# Recognizing a RatA family toxin with a helical minibinder

The site on this target, a type II toxin-antitoxin system RatA family toxin from Alphaproteobacteria, posed a problem of mixed chemistry. A helical stretch rich in methionine, leucine and valine lay beside strands and a short helix where nonpolar side chains mingled with charged ones. A partner had to cover the oily surface while leaving the polar groups either paired or in water. All structures and binding effects described here came from computation, with no experimental measurement.

Target sequence: MPQFSVSRSVPYTAEQVFAIARDVAKYKEFLPLVKRSLVRGVRMDEQGREHFEGELTVAYDKLRIEEVMTSRVTVDPAALTVTARSDQGPVKHLVSEWKIVPTGERRCDINFTVDYTLKSKMLQMVLSGMFDMAVRKIMSAFEERARQLYGPAIS

Starting binder, 79 residues: MSPEEERSIAKDTADIVMEQLAYVEEHGIDESEEDFISRVVKDVEKKAGLGDDPRSRRIARLLRRMLRLMLKHLGLLIL

Predicted structure:
């Protein structure tokens, strides 16, 4: 069962970063390659978790590529997690999770994990080899978004 | 293809895709998906020592099909 994880320490509070991570509708404003980001069917459960369908349009214009991805998203404010589940396209199943862990007064760790199985073994191996760099770019985008919203890091 | 050969070709392919994407960004290339795939396959053939024999041609065809699927599903790298 392939699982991939990346962690980064950032000089922003867990609440600040979680606010960015949970706001999927705004992903088009700062994430690389995201051209549209939509949220539908928002509901709350009895435990205070928010559930919705997230739809991202991903485009790489230089190669004239565009794809739409849909995920079932759960936001858990108690755990500071954003979990996405998808089984579209070549994916047998994909579960990803952003988890934000406070580590200091104005610091937190951003943790990303993904567990996925693709229909093509070769494709899975290729994507696994590329995945670390892609996630690191996304984490850099989250940190830059934090700077834009909350100002330069002080610590 | 043996599991070891499969892993080696997959690693070479991932490395080369990343190099070619960086090349596209650095030089402002605007090209078709198929032109990009052709460049990647040629580089993988060279690095993996794949020639014109029937087995190597089958591997190249597999690589082309796999790369089309990869590019169709770039969104997997974001979420």
């Amino acid at each position: 069962m392939p699982q991939f994880s990346v962690s980064r320490s950032v000089p922003y509070t867990a609440e600040q970063v979680f606010a960015i991570a949970r706001d999927v509708a705004k992903y088009k404003e700062f994430l690389p390659l995201v051209k549209r980001s939509l949220v539908r069917g928002v509901r709350m459960d009895e435990q205070g978790r928010e559930h919705f369908e997230g739809e991202l349009t991903v485009a790489y214009d230089k190669l004239r590529i565009e794809e739409v991805m849909t995920s079932r998203v759960t936001v858990d404010p108690a755990a500071l997690t954003v979990t996405a589940r998808s089984d579209q396209g070549p994916v047998k199943h994909l579960v990803s999770e952003w988890k934000i862990v406070p580590t200091g007064e104005r610091r937190c760790d951003i943790n990303f994990t993904v567990d996925y199985t693709l229909k093509s073994k070769m494709l899975q191996m290729v994507l696994s080899g590329m995945f670390d760099m892609a996630v690191r770019k996304i984490m850099s985008a989250f940190e830059e978004r934090a700077r834009q919203l909350y100002g330069p890091a002080i610590s | 293809m043996s599991p070891e050969e499969e892993r080696s070709i997959a690693k070479d392919t991932a490395d080369i895709v990343m190099e070619q994407l960086a090349y596209v960004e650095e030089h402002g290339i605007d090209e078709s998906e198929e032109d990009f795939i052709s460049r990647v396959v040629k580089d993988v053939e060279k690095k993996a020592g794949l020639g014109d024999d029937p087995r190597s041609r089958r591997i190249a065809r597999l690589l082309r099909r796999m790369l089309r699927l990869m590019l169709k599903h770039l969104g997997l790298l974001i979420l």

Each mutant was made from the incumbent, the best design so far, and ranked against it. Edits were carried forward only when a mutant became the incumbent.

## Leu79Met

Leu79Met, at the binder's C terminus, left the ranking about level. Both side chains rested against target Leu56, although the backbone hydrogen bond to target Ser96 disappeared. Methionine seemed an adequate nonpolar substitute with no net advantage, and the starting design remained the incumbent.

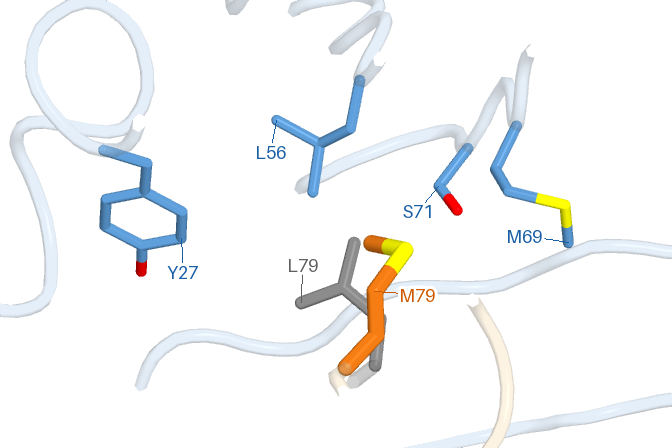
Leu79Met is shown with the old side chain in gray, the new one in orange, and target Tyr27, Leu56, Met69 and Ser71 in blue. The close-ups each come from a single predicted structure, whose polar contacts are dashed; the text goes by what most predictions agree on, which may be fewer bonds.

## Ile29Gln and Leu74Phe

The mutant combining Ile29Gln, in the loop after helix 1, with Leu74Phe, in helix 4, ranked about the same and was set aside. Either residue at position 29 only grazed target Lys62. Leu74 had brushed target Val58, Tyr60 and Ile65, whereas phenylalanine settled against Met130 and Ala134. Meanwhile, binder Glu25 lost its hydrogen bond to target Tyr60 and its salt bridge to Lys62, so gains and losses may have cancelled.

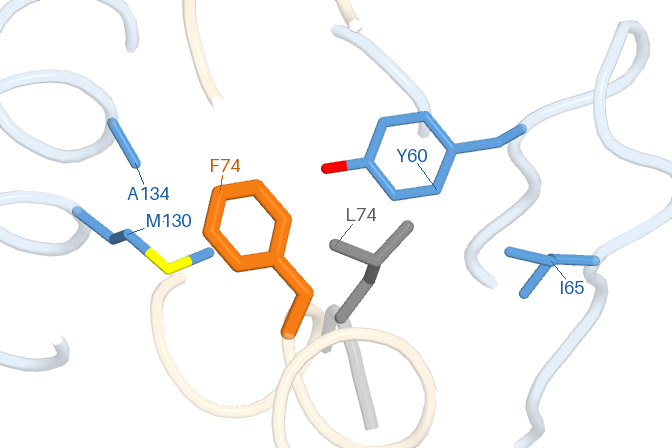
Leu74Phe is shown among target Tyr60, Ile65, Met130 and Ala134.

## Leu21Phe

With Leu21Phe in helix 1, the design ranked higher and became the incumbent. Leucine had lain against target Tyr60; phenylalanine kept that contact and also reached Met130. Aromatic rings associate well with one another and with methionine sulfur, so the larger side chain plausibly joined these two surfaces. Elsewhere, binder His73 gained a hydrogen bond to target Glu67.

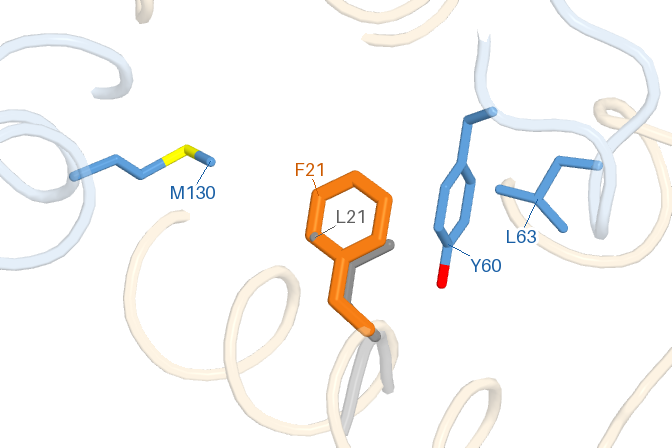
Leu21Phe is shown beside target Tyr60, Leu63 and Met130.

## Ala10Trp

Ala10Trp, in helix 1, ranked far lower. The alanine methyl group had fitted against target Met125, but the tryptophan mutant could not be placed reliably on the target. The helix probably approached too closely here to admit an indole ring.

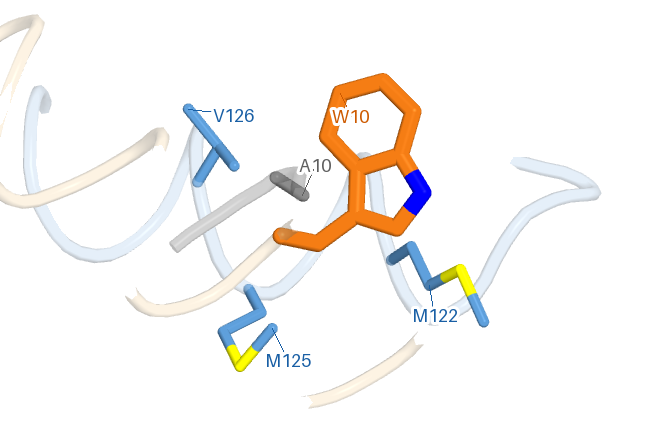
Ala10Trp is shown near target Met122, Met125 and Val126.

## Phe21Asp and Glu25Asp

Together, the helix 1 edits Phe21Asp and Glu25Asp sent the ranking far lower. Phe21 had spanned target Tyr60 and Met130, while Glu25 had hydrogen-bonded to Tyr60 and paired with Lys62. No dependable arrangement emerged for the mutant. A charge facing nonpolar surface and a shortened reach to the lysine were both plausible costs, but their shares could not be separated.

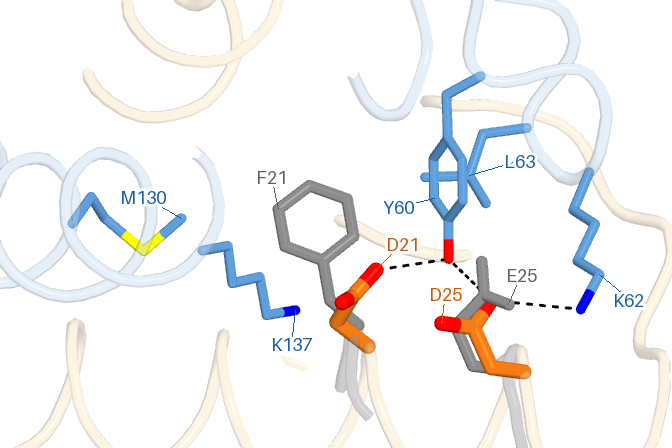
Phe21Asp and Glu25Asp are shown with target Tyr60, Lys62, Leu63, Met130 and Lys137.

## Leu76Tyr

The helix 4 mutant Leu76Tyr ranked far below the incumbent. Leucine had touched target Pro90 and Val91; tyrosine instead met Met69, Leu94 and Ser86, hydrogen-bonding to the serine. Elsewhere, binder Glu6 lost its salt bridge to target Lys121, and binder His73 its hydrogen bond to target Glu67. Accommodating the ring may have cost more across the interface than the new bond returned.

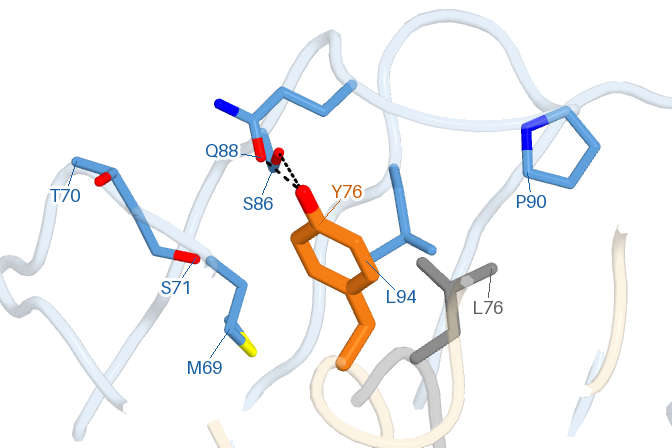
Leu76Tyr is shown with target residues including Met69, Ser86, Pro90 and Leu94.

## Glu6Arg and Glu25Gln

Glu6Arg and Glu25Gln, toward opposite ends of helix 1, ranked much lower as a pair. The glutamates had formed salt bridges with target Lys121 and Lys62, respectively, and the mutant's position on the target was uncertain. Reversing one charge and neutralizing the other presumably spoiled the match to these lysines, though neither edit was tested alone.

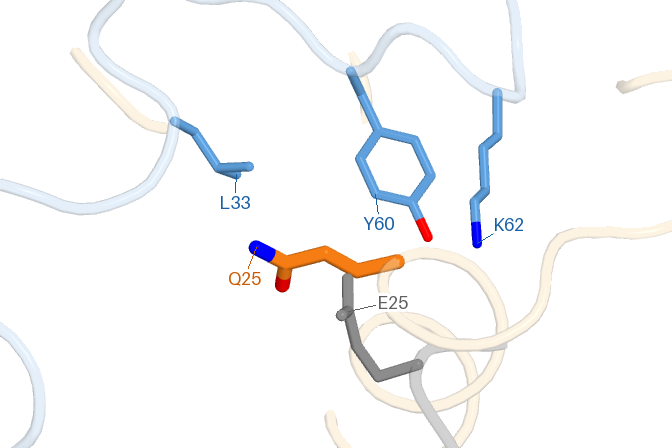
Glu25Gln is shown beside target Leu33, Tyr60 and Lys62.

## Met18Gln

Met18Gln, in helix 1, ranked higher and joined Phe21 in the incumbent. Glutamine preserved methionine's contacts with target Met130 and Met133 and added a hydrogen bond to the backbone of Gly129. Binder Leu76 also gained contact with target Met69. The glutamine apparently suited this spot because its methylene groups could cover nonpolar surface while its amide found a polar partner.

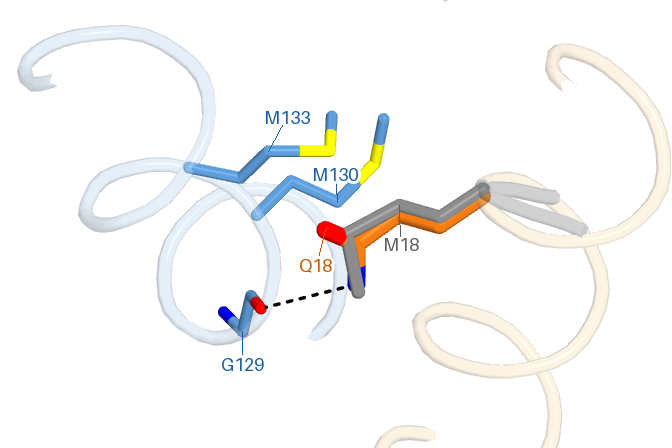
Met18Gln is shown with target Gly129, Met130 and Met133.

## Ser32Tyr and Glu33Met

A far lower rank followed Ser32Tyr and Glu33Met, where the binder's loop entered helix 2. Ser32 had only skimmed target Leu63 and Arg64, and Glu33 had leaned on Ile65. The mutant yielded no trustworthy model of the complex, and the old contacts did not reveal which edit was responsible.

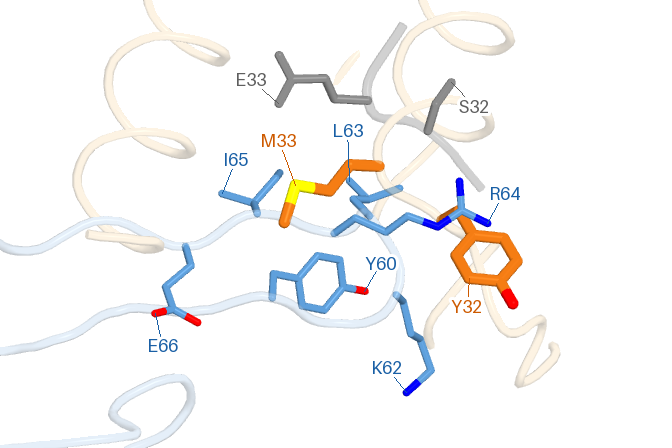
Ser32Tyr and Glu33Met are superimposed on the earlier design's pose, near target Lys62, Leu63, Arg64 and Ile65.

## Glu6Pro

Glu6Pro, early in helix 1, ranked far lower. Glutamate had paired with target Lys121 and lain against Met125, whereas proline made only glancing contact with Met125. Farther along the helix, binder Ala14 parted from target Val126, and binder Gln18 from target Met130. Proline lacks both a charge and a backbone amide hydrogen, so the lost salt bridge and a disturbed helix could each have contributed.

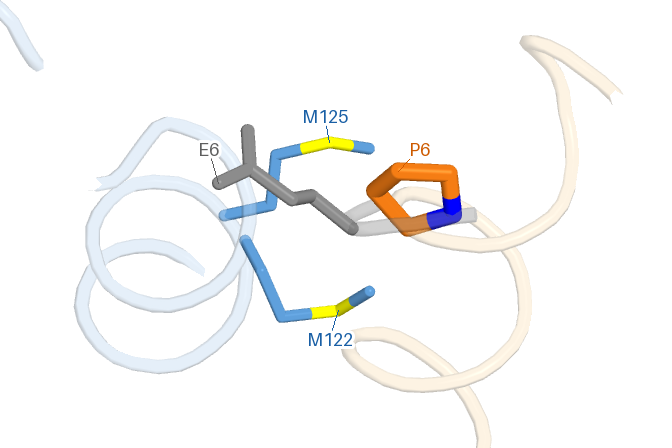
Glu6Pro is shown near target Met122 and Met125, with the old binder superimposed on the new pose.

## Phe36Tyr

Phe36Tyr, in helix 2, placed the design much lower. Phenylalanine had pressed against target Leu63, and with tyrosine no reliable binding geometry was found. The only addition was a hydroxyl, which may have been crowded or buried without a hydrogen-bonding partner.

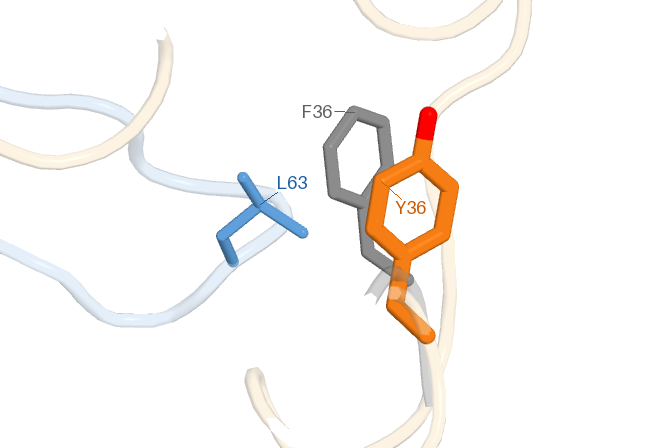
Phe36Tyr is shown beside target Leu63.

## Leu74Val

The mutant carrying Leu74Val in helix 4 ranked far lower. In the incumbent, leucine reached target Ile65, but valine made no lasting contact with the target. The salt bridge from binder Glu6 to target Lys121 also vanished. Valine is shorter, branches close to the backbone and favors helices less, any of which might have unsettled the fit.

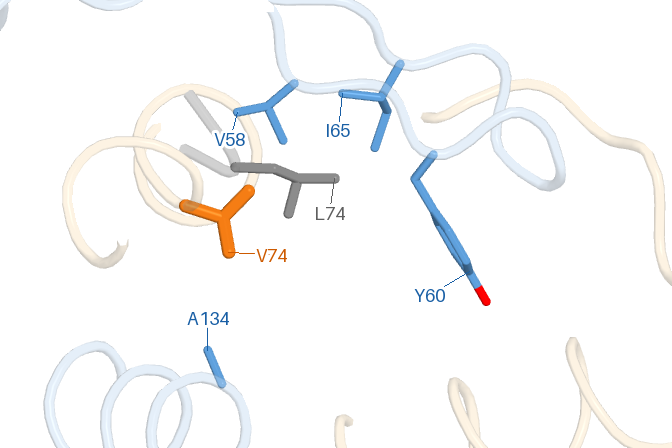
Leu74Val is shown among target Val58, Tyr60, Ile65 and Ala134.

## Ala48Arg and Leu74Met

Pairing Ala48Arg in helix 2 with Leu74Met in helix 4 gave a far lower rank. Position 48 had no persistent target contact before or after. Methionine exchanged leucine's contact with target Ile65 for light touches on Leu33 and Ile65, and binder Glu6 again lost its salt bridge. A looser fit at position 74 would agree with the valine result, but an indirect effect of the arginine could not be excluded.

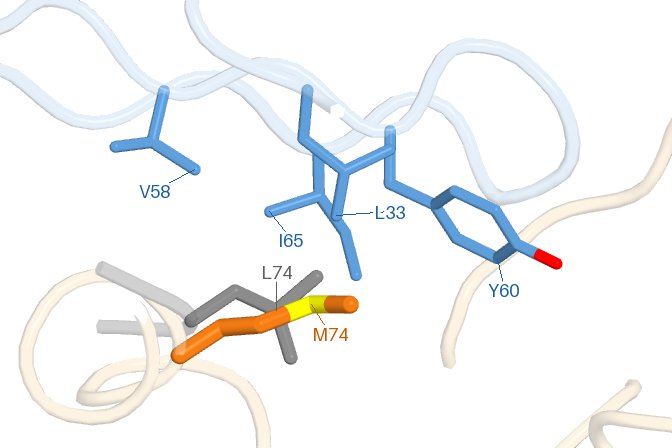
Leu74Met is shown among target Leu33, Val58, Tyr60 and Ile65.

## Glu25Trp

Glu25Trp, late in helix 1, ranked far beneath the incumbent. The edit removed the carboxylate that had engaged target Tyr60 and Lys62, and the mutant had no well-defined placement. Because the Ile29Gln and Leu74Phe mutant had lost those polar bonds without falling in rank, tryptophan's bulk may have mattered as well.

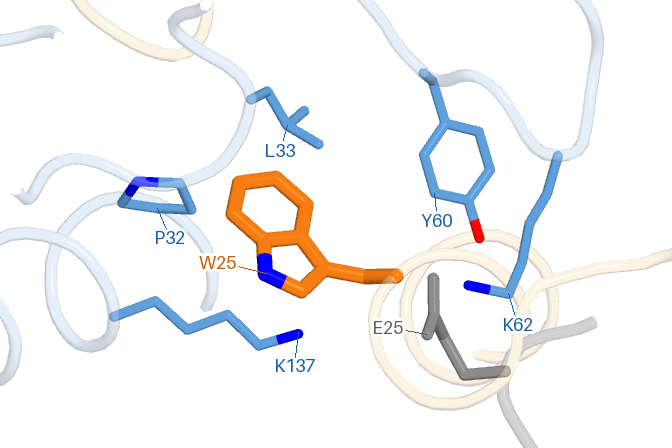
Glu25Trp is superimposed on the earlier design's pose, near target Pro32, Leu33, Tyr60, Lys62 and Lys137.

## Leu69Pro and His73Asn

With Leu69Pro in helix 3 and His73Asn in the following loop, the design ranked far lower. Leu69 had contacted target Pro90 and Leu123, and proline held neither, while asparagine retained histidine's contact with Pro90. A proline disrupting the helix was the likelier cause, although the pairing left this unproven.

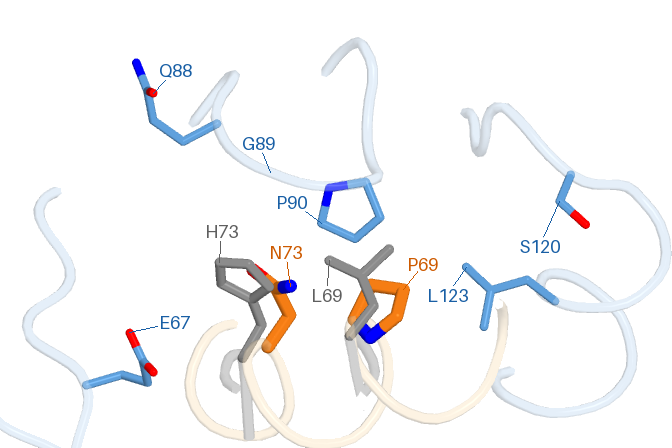
Leu69Pro and His73Asn are shown with target residues including Glu67, Pro90 and Leu123.

## Asp30His and Met70Leu

Asp30His, in the loop after helix 1, and Met70Leu, in helix 3, together ranked higher, and both were kept. Histidine traded aspartate's salt bridge with target Arg64 for contact with Lys62. Leucine maintained methionine's contact with target Leu123 and added Met130. Binder Ile78 also gained target Leu33, and binder Leu79 gained target Phe112 and Phe131, while binder Leu69 lost its contacts. Better nonpolar coverage may have outweighed these losses, but neither edit could be credited alone.

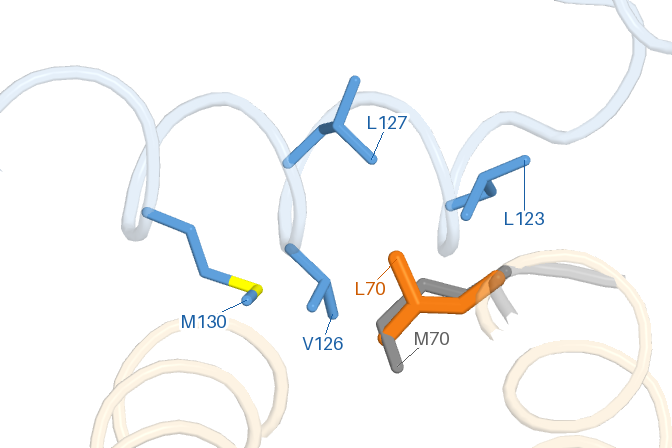
Met70Leu is shown with target Leu123, Val126, Leu127 and Met130.

## The design with Met18Gln, Leu21Phe, Asp30His and Met70Leu

The best design overall carried these four edits. It ranked far higher than the start, and its interface was predicted with confidence.

Final sequence: MSPEEERSIAKDTADIVQEQFAYVEEHGIHESEEDFISRVVKDVEKKAGLGDDPRSRRIARLLRRMLRLLLKHLGLLIL

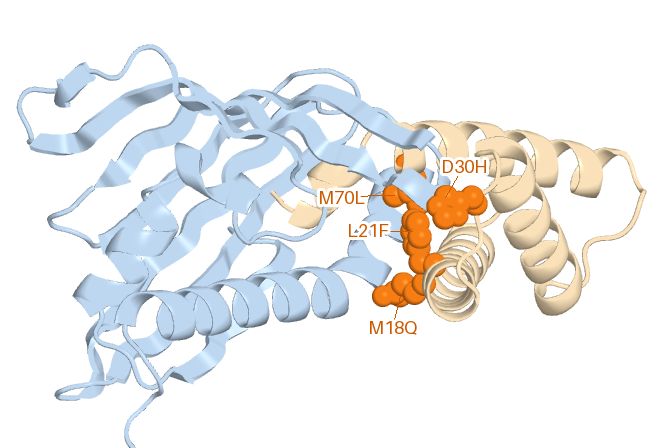
The whole final complex is shown with the target in pale blue, the binder in pale orange and the side chains that differ from the start as orange spheres.

## What the target wanted from a binder

The predictions favored broad, closely fitted nonpolar coverage. Binder Ala10, Thr13, Ala14 and Val17 followed the target helix from Met125 to Met130, while binder Met66, Leu70, Leu76 and Leu77 covered target residues from Met122 to Ala134. At the binder's tail, Ile78 met target Leu33, Val34 and Val58, and Leu79 met target Leu94, Phe112, Val114 and Phe131.

Shape mattered within that surface. The favored binder had a small residue at position 10, phenylalanine at 21 against target Tyr60, phenylalanine at 36 against target Leu63, and leucine at 74 and 76, with phenylalanine tolerated at 74 in one paired mutant. Glutamine was preferred to methionine at 18, although its hydrogen bond did not persist in the final model. His30 and Leu70 were supported only as a pair.

At the polar edges, the models favored binder glutamates at 6 and 25, facing target Lys121 and Lys62, and retained a backbone hydrogen bond between binder Glu31 and target Lys62. They disfavored tryptophan at binder position 10 or 25, tyrosine at 36 or 76, valine at 74 and proline at 6. Paired mutants also cast suspicion on aspartate at 21, arginine at 6, methionine at 74, proline at 69 and larger or less polar residues at 32 and 33.